# Designing a minibinder against a Nocardiaceae LuxR-family regulatory protein

Target sequence: MEFVQSTRMAPTCMAHVRGRRVNSRTPRLSAREIEVLLTWLRADSKQEVALELRVGVGTVNTHISRIRTKYINVGRPAPTKAALFARAIQDGHTTLDEW

Starting binder sequence: MSVKELSRRAVEIVEAAEKLKKKSGKKHIPKWMIEGFVAYLLLLEEQARDGNSPTISEEFRKAVKKLEKLAKSD

Predicted structure:
């Protein structure tokens, strides 16, 4: 189901993003990783990101995977594009007004 | 974060989603993006609970409902 159960979208998505009792920590993303992240959030496909950044799709996948691993390592998992969007806003890499 | 601040942020999130829908001019907002707004709202609610504030504001519940309606309007 594209949306979570009828009561809320959040229960399944929230289980992935809430983590446990871990403190909010900002993962150490490189400037390139932030660029890939924000480009991905604006794109409809990873091929679009690859064309824009002039890299292969495999490189885009590697960067996104690395970003997700960094979020896991600080206890703030972001397994979906929606979760990455929330994390990017939470950490100040983009703002609500920019969308 | 206080319950008042959570309520203010929830209103801001809904307004951002509604502005995006207006700017799109009848194009659909991607479903993943609406899910992202909801995810961010729930992250803020988690912070409020951890801050010794167990009560969910009415504005928070309204915000979730409004975002869910935006996801269903296509």
């Amino acid at each position: 189901m594209e949306f979570v159960q009828s009561t809320r979208m959040a229960p399944t998505c929230m289980a992935h993003v809430r983590g446990r009792r871990v403190n909010s920590r900002t993962p150490r993303l490189s400037a390139r990783e932030i660029e890939v992240l924000l480009t991905w959030l604006r794109a409809d496909s990873k091929q679009e990101v690859a064309l824009e950044l002039r890299v292969g799709v495999g490189t885009v996948n590697t960067h996104i995977s690395r970003i997700r691993t960094k979020y896991i390592n600080v206890g703030r998992p972001a397994p979906t594009k929606a979760a990455l969007f929330a994390r990017a806003i939470q950490d100040g890499h983009t703002t609500l007004d920019e969308w | 974060m206080s319950v008042k601040e959570l309520s203010r942020r929830a209103v801001e999130i809904v307004e951002a989603a509604e502005k995006l829908k207006k700017k799109s001019g009848k194009k659909h907002i991607p479903k993943w993006m609406i899910e992202g707004f909801v995810a961010y709202l729930l992250l803020l609610e988690e912070q409020a609970r951890d801050g010794n504030s167990p009560t969910i504001s009415e504005e928070f519940r309204k915000a979730v409902k409004k975002l869910e309606k935006l996801a269903k309007s296509d």

All structures and binding outcomes here come from a predictive model, and none has been measured.

## L43I + E68W

How does L43I + E68W compare with the starting design, our first template?

It scores about level, so the template stays. In the binder's second helix, Leu43 rests against the target's Arg87, whereas Ile43 meets Ala86 and Gln90. Binder position 68 makes no lasting contact either way, and binder Lys23 gains a hydrogen bond to the target's Trp99 backbone.

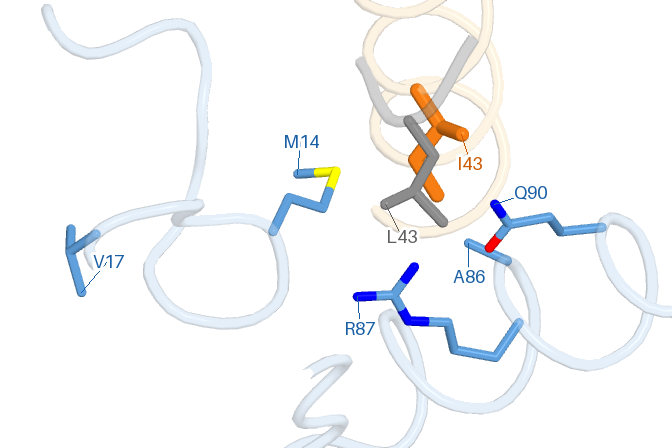
L43I near target Ala86, Arg87 and Gln90, with the old side chain gray, the new one orange and target residues blue. Here and below, any dashes link polar atoms that lie close in one sampled model; only those that persist from model to model count as bonds in the text.

## G36Y + E68A

What happens with G36Y + E68A?

The result is a large predicted loss, and the mutant cannot be placed reliably on the target. Binder Gly36, in the second helix, just grazes the target's Ala82, Phe85 and Ala86, while Glu68 makes no contact. A tyrosine probably has too little room here, although the substitutions are not tested separately.

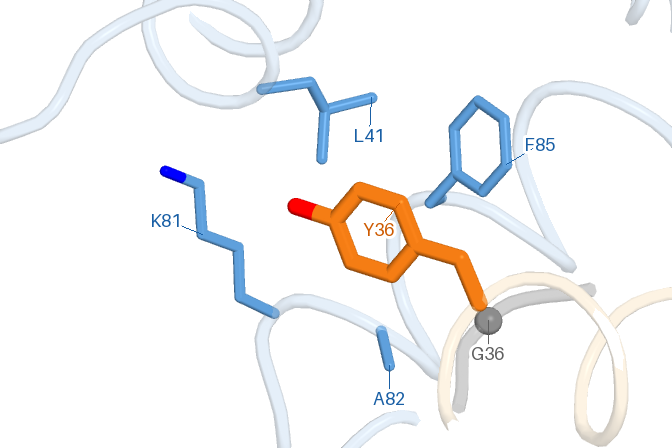
G36Y beside target Leu41, Lys81, Ala82 and Phe85.

## W32I + E46D

How does the binder fare with W32I + E46D?

It scores far below the template, with no dependable binding arrangement. Binder Trp32, also in the second helix, lies against the target's Leu41, Lys81 and Phe85, while Glu46 touches nothing consistently. Isoleucine is hydrophobic but probably too small to replace the broad ring.

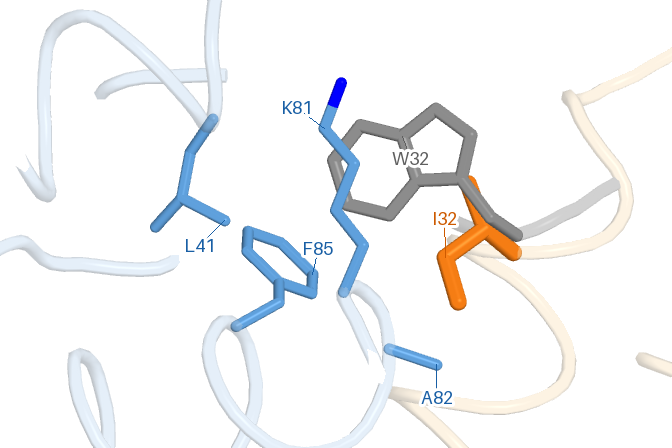
W32I, overlaid on the template's pose, near target Leu41, Lys81, Ala82 and Phe85.

## W32T + E46K

What does W32T + E46K do?

This pair is computed to be strongly unfavorable, and the binder's position becomes uncertain. The charge reversal at binder position 46 falls outside the contacts. The likelier cause is small, polar threonine replacing the ring that covered the target's Leu41 and Phe85.

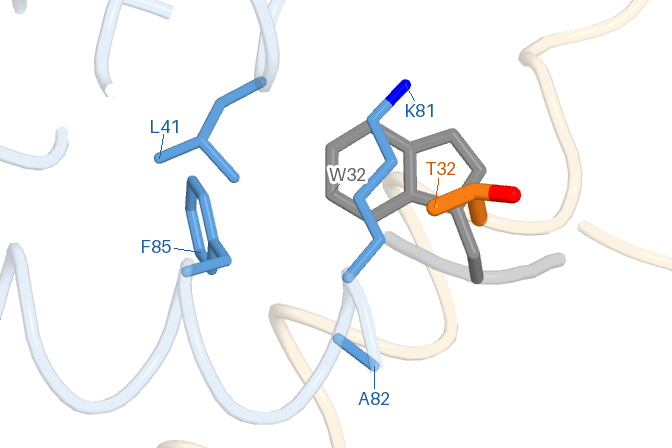
W32T beside target Leu41, Lys81, Ala82 and Phe85.

## E12L + I29V + W32T

Where does E12L + I29V + W32T land?

It lands far below the template, without a credible modelled complex. In the template, binder Glu12 of the first helix only brushes the target's Leu96, and loop residue Ile29 has no stable contact. Trp32 has the most interface to lose.

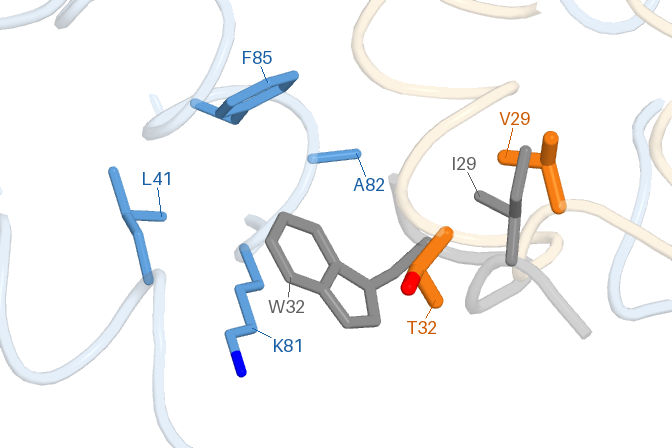
W32T and I29V, overlaid on the template's pose, near target Leu41, Lys81, Ala82 and Phe85.

## E12L + I29V + M33L

What is the effect of E12L + I29V + M33L?

It brings a predicted gain and becomes the template. Binder Leu33 keeps methionine's contacts with the target's Phe85 and Trp99, whose rings suit a nonpolar partner. Leu12 and Val29 make no lasting contact, while binder Lys23 gains a hydrogen bond to the Trp99 backbone. No single substitution can take the credit, but the two shared with the previous mutant are evidently tolerated here, pointing to W32T as the cause of that loss.

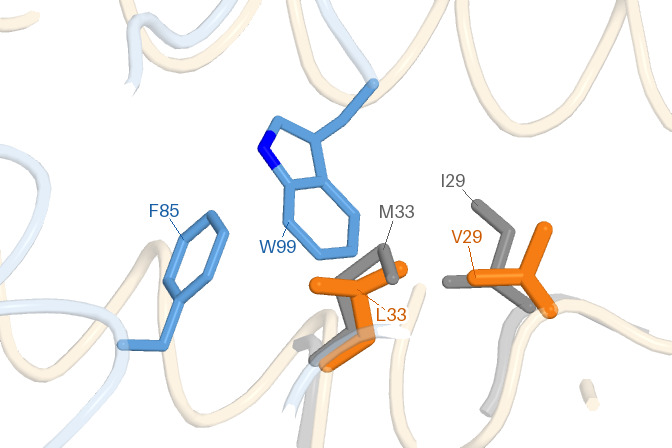
M33L and I29V near target Phe85 and Trp99, with the old binder overlaid on the new pose.

## L20W + W32K

How does L20W + W32K compare?

The pair is computed to be unfavorable and is not kept. In the binder's first helix, Trp20 keeps leucine's contact with the target's Trp99 and adds a hydrogen bond to its backbone. Binder Lys32, however, gives up the target's Leu41, Lys81 and Phe85 and only skims Asp44. The binder shifts, bringing its Ala39 against target Ala82. The new contacts apparently cannot make up for the missing ring at position 32.

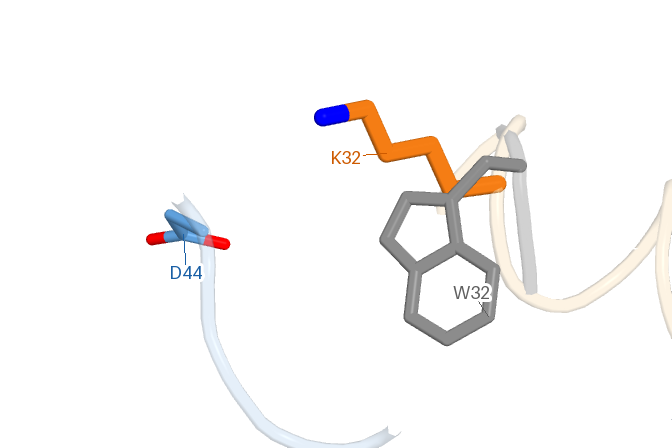
W32K near target Asp44, with the old binder overlaid on the new pose.

## A17G + K26S

What comes of A17G + K26S?

This mutant scores above the template and replaces it. Neither binder position 17, in the first helix, nor 26, in the following loop, holds a contact with the target before or after. The contacts leave this gain unexplained.

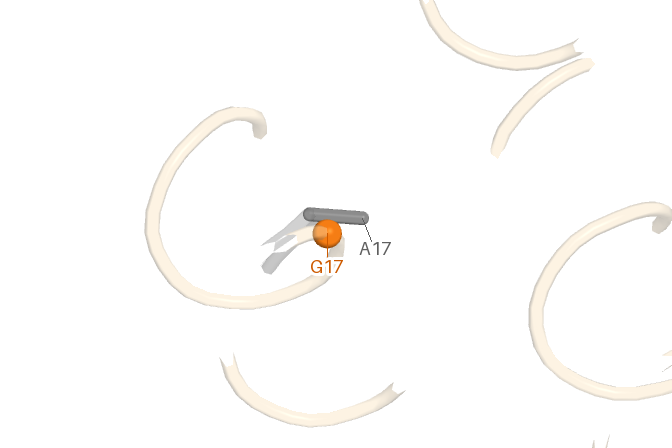
A17G, with no target residue close enough to draw.

## A16R + S24Y + W32T

What does the model make of A16R + S24Y + W32T?

It predicts a large loss. Binder Arg16 keeps alanine's contact with the target's Leu96, and adds a hydrogen bond to its backbone and a salt bridge with Asp97. Binder Tyr24 makes no contact, and Ala39 reaches target Ala82. But binder Thr32 hardly reaches target Lys81, and Lys23 loses its hydrogen bond. The new polar contacts seem a poor trade for the tryptophan's packing.

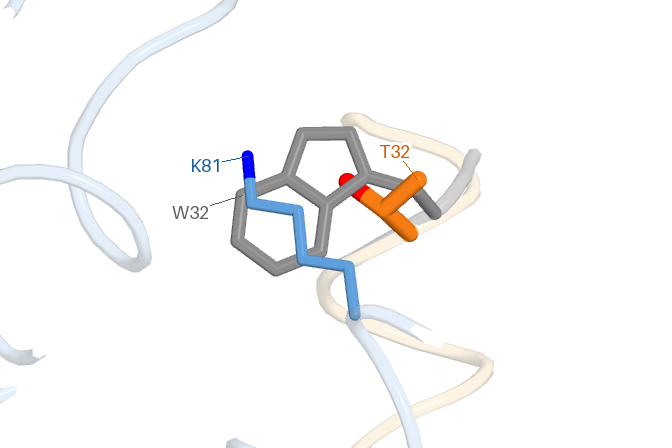
W32T near target Lys81, with the old binder overlaid on the new pose.

## A16R + W32T

And how does A16R + W32T fare?

It too scores far below the template, so the previous loss does not require S24Y. Binder Arg16 now hydrogen-bonds to the backbone of the target's Leu96 and Trp99, while Lys23 again loses its bond. Binder Thr32 touches target Lys81 but leaves Leu41 and Phe85 behind.

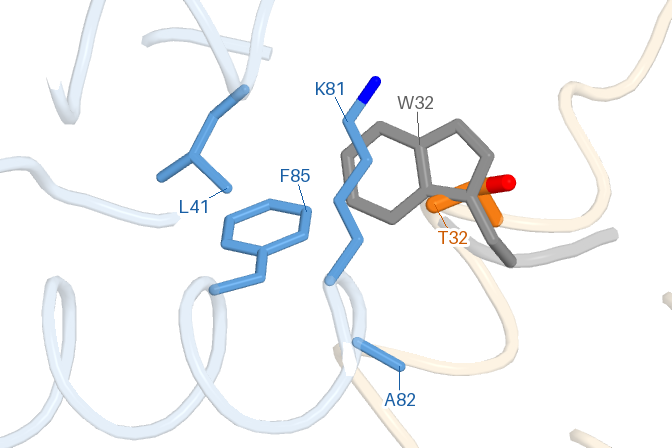
W32T beside target Leu41, Lys81, Ala82 and Phe85.

## H28S + W32T + D50Q

What follows from H28S + W32T + D50Q?

A large predicted loss follows. Binder loop positions 28 and 50 stay out of contact, and of tryptophan's partners Thr32 retains only the target's Lys81. Binder Ala39 gains target Ala82, but Tyr40 loses target Leu96 and Leu43 loses Arg87. The disturbance thus runs along the second helix, perhaps because Trp32 helps seat it.

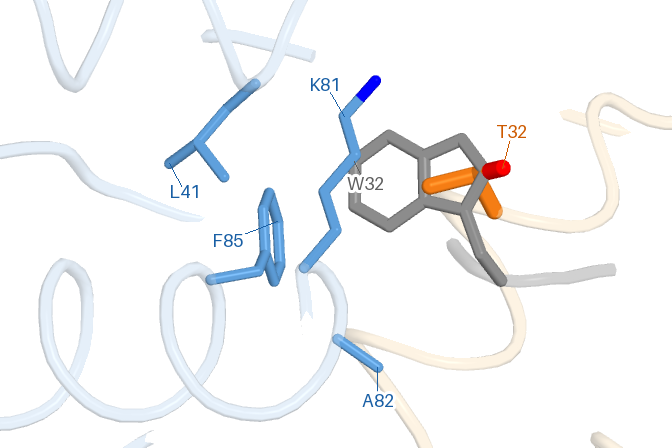
W32T beside target Leu41, Lys81, Ala82 and Phe85.

## W32T + I56V

How does W32T + I56V score?

It scores far below the template, and the model cannot settle on a placement. I56V trims one carbon from a third-helix binder residue with no target contact, so removing Trp32 is the more plausible cause.

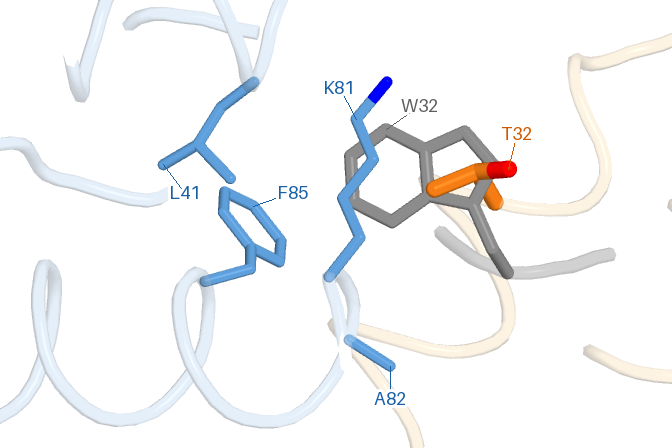
W32T beside target Leu41, Lys81, Ala82 and Phe85.

## W32T + L43I

What about W32T + L43I?

The combination is computed to be highly unfavorable, with no trustworthy bound position. In this template, binder Leu43 contacts the target's Ala86 and Arg87. L43I was part of the first mutant, which scored level, so suspicion falls mainly on W32T.

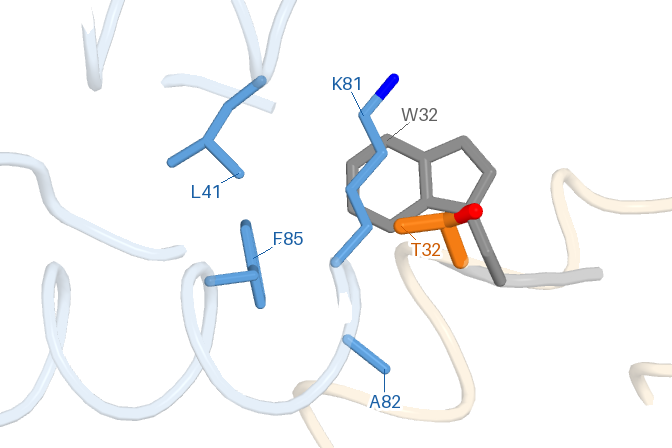
W32T, overlaid on the template's pose, near target Leu41, Lys81, Ala82 and Phe85.

## W32T + A39L

How does the design respond to W32T + A39L?

It suffers a large predicted loss. Binder Ala39 lightly touches the target's Ala82 and Ala86, whereas the larger Leu39 presses against Ala82 and Ala83. Binder Thr32 meets target Lys81 and Ala82, the binder shifts, and its Leu43 loses target Arg87. Extra nonpolar bulk two turns along the helix does not appear to replace Trp32.

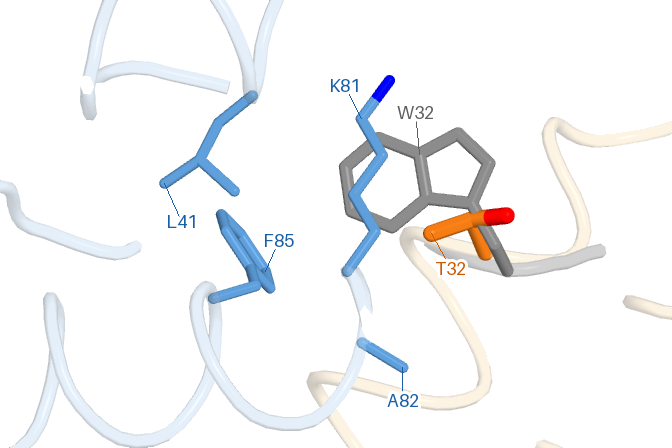
W32T beside target Leu41, Lys81, Ala82 and Phe85.

## S24Y + V64I

What is the outcome of S24Y + V64I?

The pair is computed to be favorable and is carried forward as the template. Binder positions 24 and 64, in the first and third helices, have no persistent target contact before or after. Larger side chains might firm up the binder's own fold, but the interface offers no explanation.

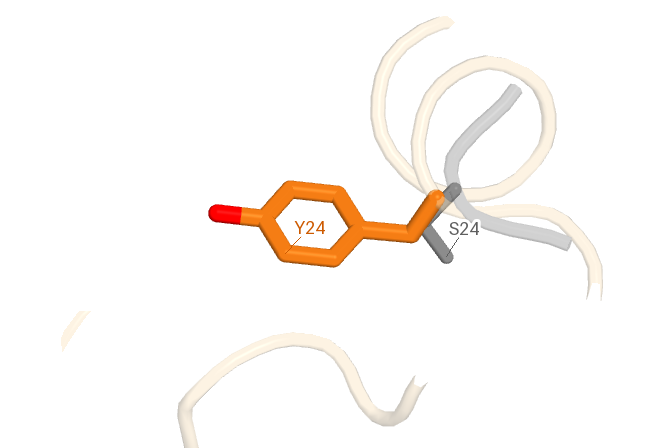
S24Y, with no target residue close enough to draw.

## L20I + W32T + L43I

Where does L20I + W32T + L43I stand?

It falls far below the template, and its placement is unreliable. Binder Leu20 only grazes the target's Trp99 by this stage, and Leu43 meets Ala86 and Arg87. Both substitutions to isoleucine preserve size, leaving the removal of Trp32 as the most drastic change.

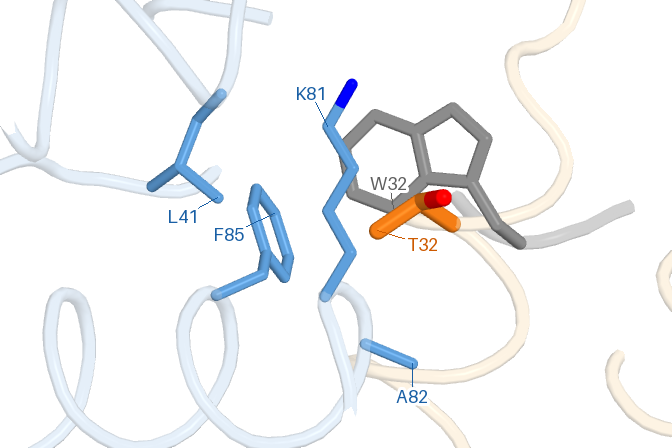
W32T, overlaid on the template's pose, near target Leu41, Lys81, Ala82 and Phe85.

## L20A + L33M + L43I

What happens with L20A + L33M + L43I?

This is a large predicted loss, even with Trp32 present. Binder Ala20 no longer reaches the target's Trp99, and Met33 also loses Trp99 and only brushes Phe85. Binder Ile43 trades target Ala86 and Arg87 for Gln90, and the binder shifts. Met33 and Ile43 were both tolerated earlier alongside Leu20, so the combined loss of packing around Trp99 may be responsible.

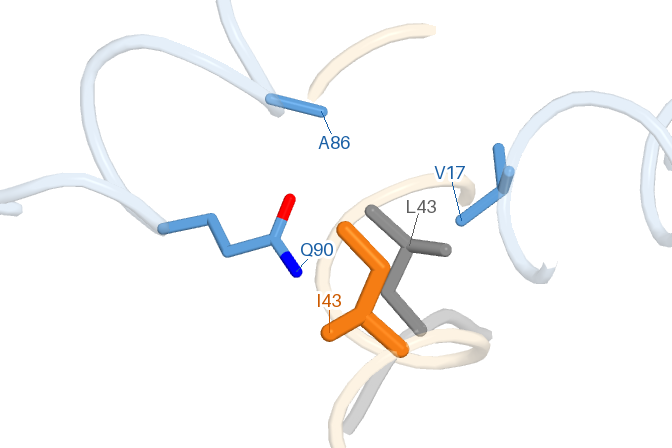
L43I near target Val17, Ala86 and Gln90, with the old binder overlaid on the new pose.

## W32L + F37K + L43Q

How does W32L + F37K + L43Q compare?

It scores far below the template and yields no convincing complex. Three contacting residues of the binder's second helix change together. Position 32 shrinks, charged lysine replaces the Phe37 ring that lay against the target's Phe85 and Leu96, and position 43 turns polar. Any of these could plausibly disrupt such a nonpolar interface.

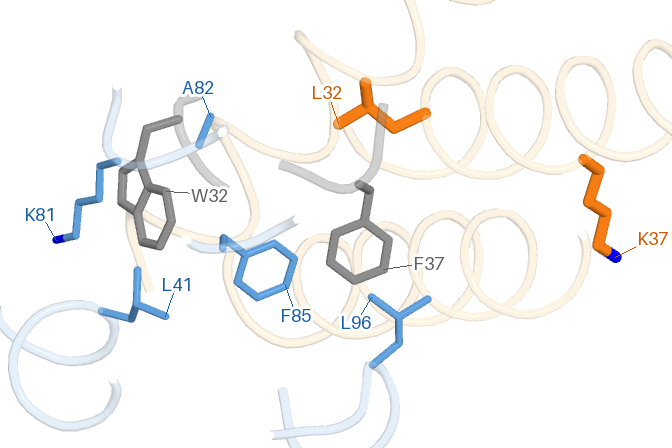
W32L and F37K, overlaid on the template's pose, near target Leu41, Lys81, Ala82, Phe85 and Leu96.

## The final design

The best design carries E12L + A17G + S24Y + K26S + I29V + M33L + V64I. It scores far above the start, and its interface is predicted with confidence. Of the substituted positions, only 33 holds a firm target contact.

Final binder sequence: MSVKELSRRAVLIVEAGEKLKKKYGSKHVPKWLIEGFVAYLLLLEEQARDGNSPTISEEFRKAIKKLEKLAKSD

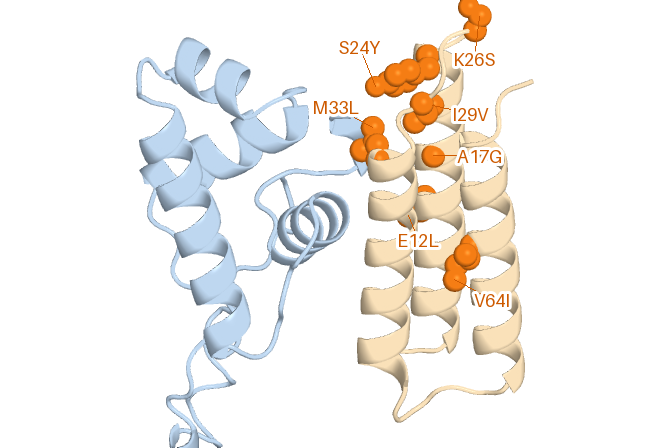
The final complex, with the target pale blue, the binder pale orange and side chains that differ from the start as orange spheres.

## What this target wants from a binder

The predictions favor a binder helix that lays aromatic and other nonpolar side chains across the target's Leu41, Phe85, Ala86, Ile89, Leu96 and Trp99. The strongest case is for tryptophan at binder position 32, against target Leu41, Lys81 and Phe85. Every mutant with isoleucine, threonine, lysine or leucine there scores lower, although each carries other substitutions too.

Along the same binder helix, the best models have Leu33 against target Phe85 and Trp99, Phe37 against Phe85 and Leu96, Tyr40 against Ala86, Ile89, Gln90 and Leu96, and Leu43 against Ala86 and Arg87. Tyr40 is never varied, so its role rests on contacts alone. From the binder's first helix, Ile13 and Ala16 meet target Leu96, and Lys23 meets Trp99.

The predictions suggest avoiding bulk at binder position 36, thinner packing around target Trp99, and charged or polar replacements on the nonpolar face. Added hydrogen bonds and a salt bridge do not rescue designs lacking Trp32. With that face intact, substitutions away from the target can still bring predicted gains.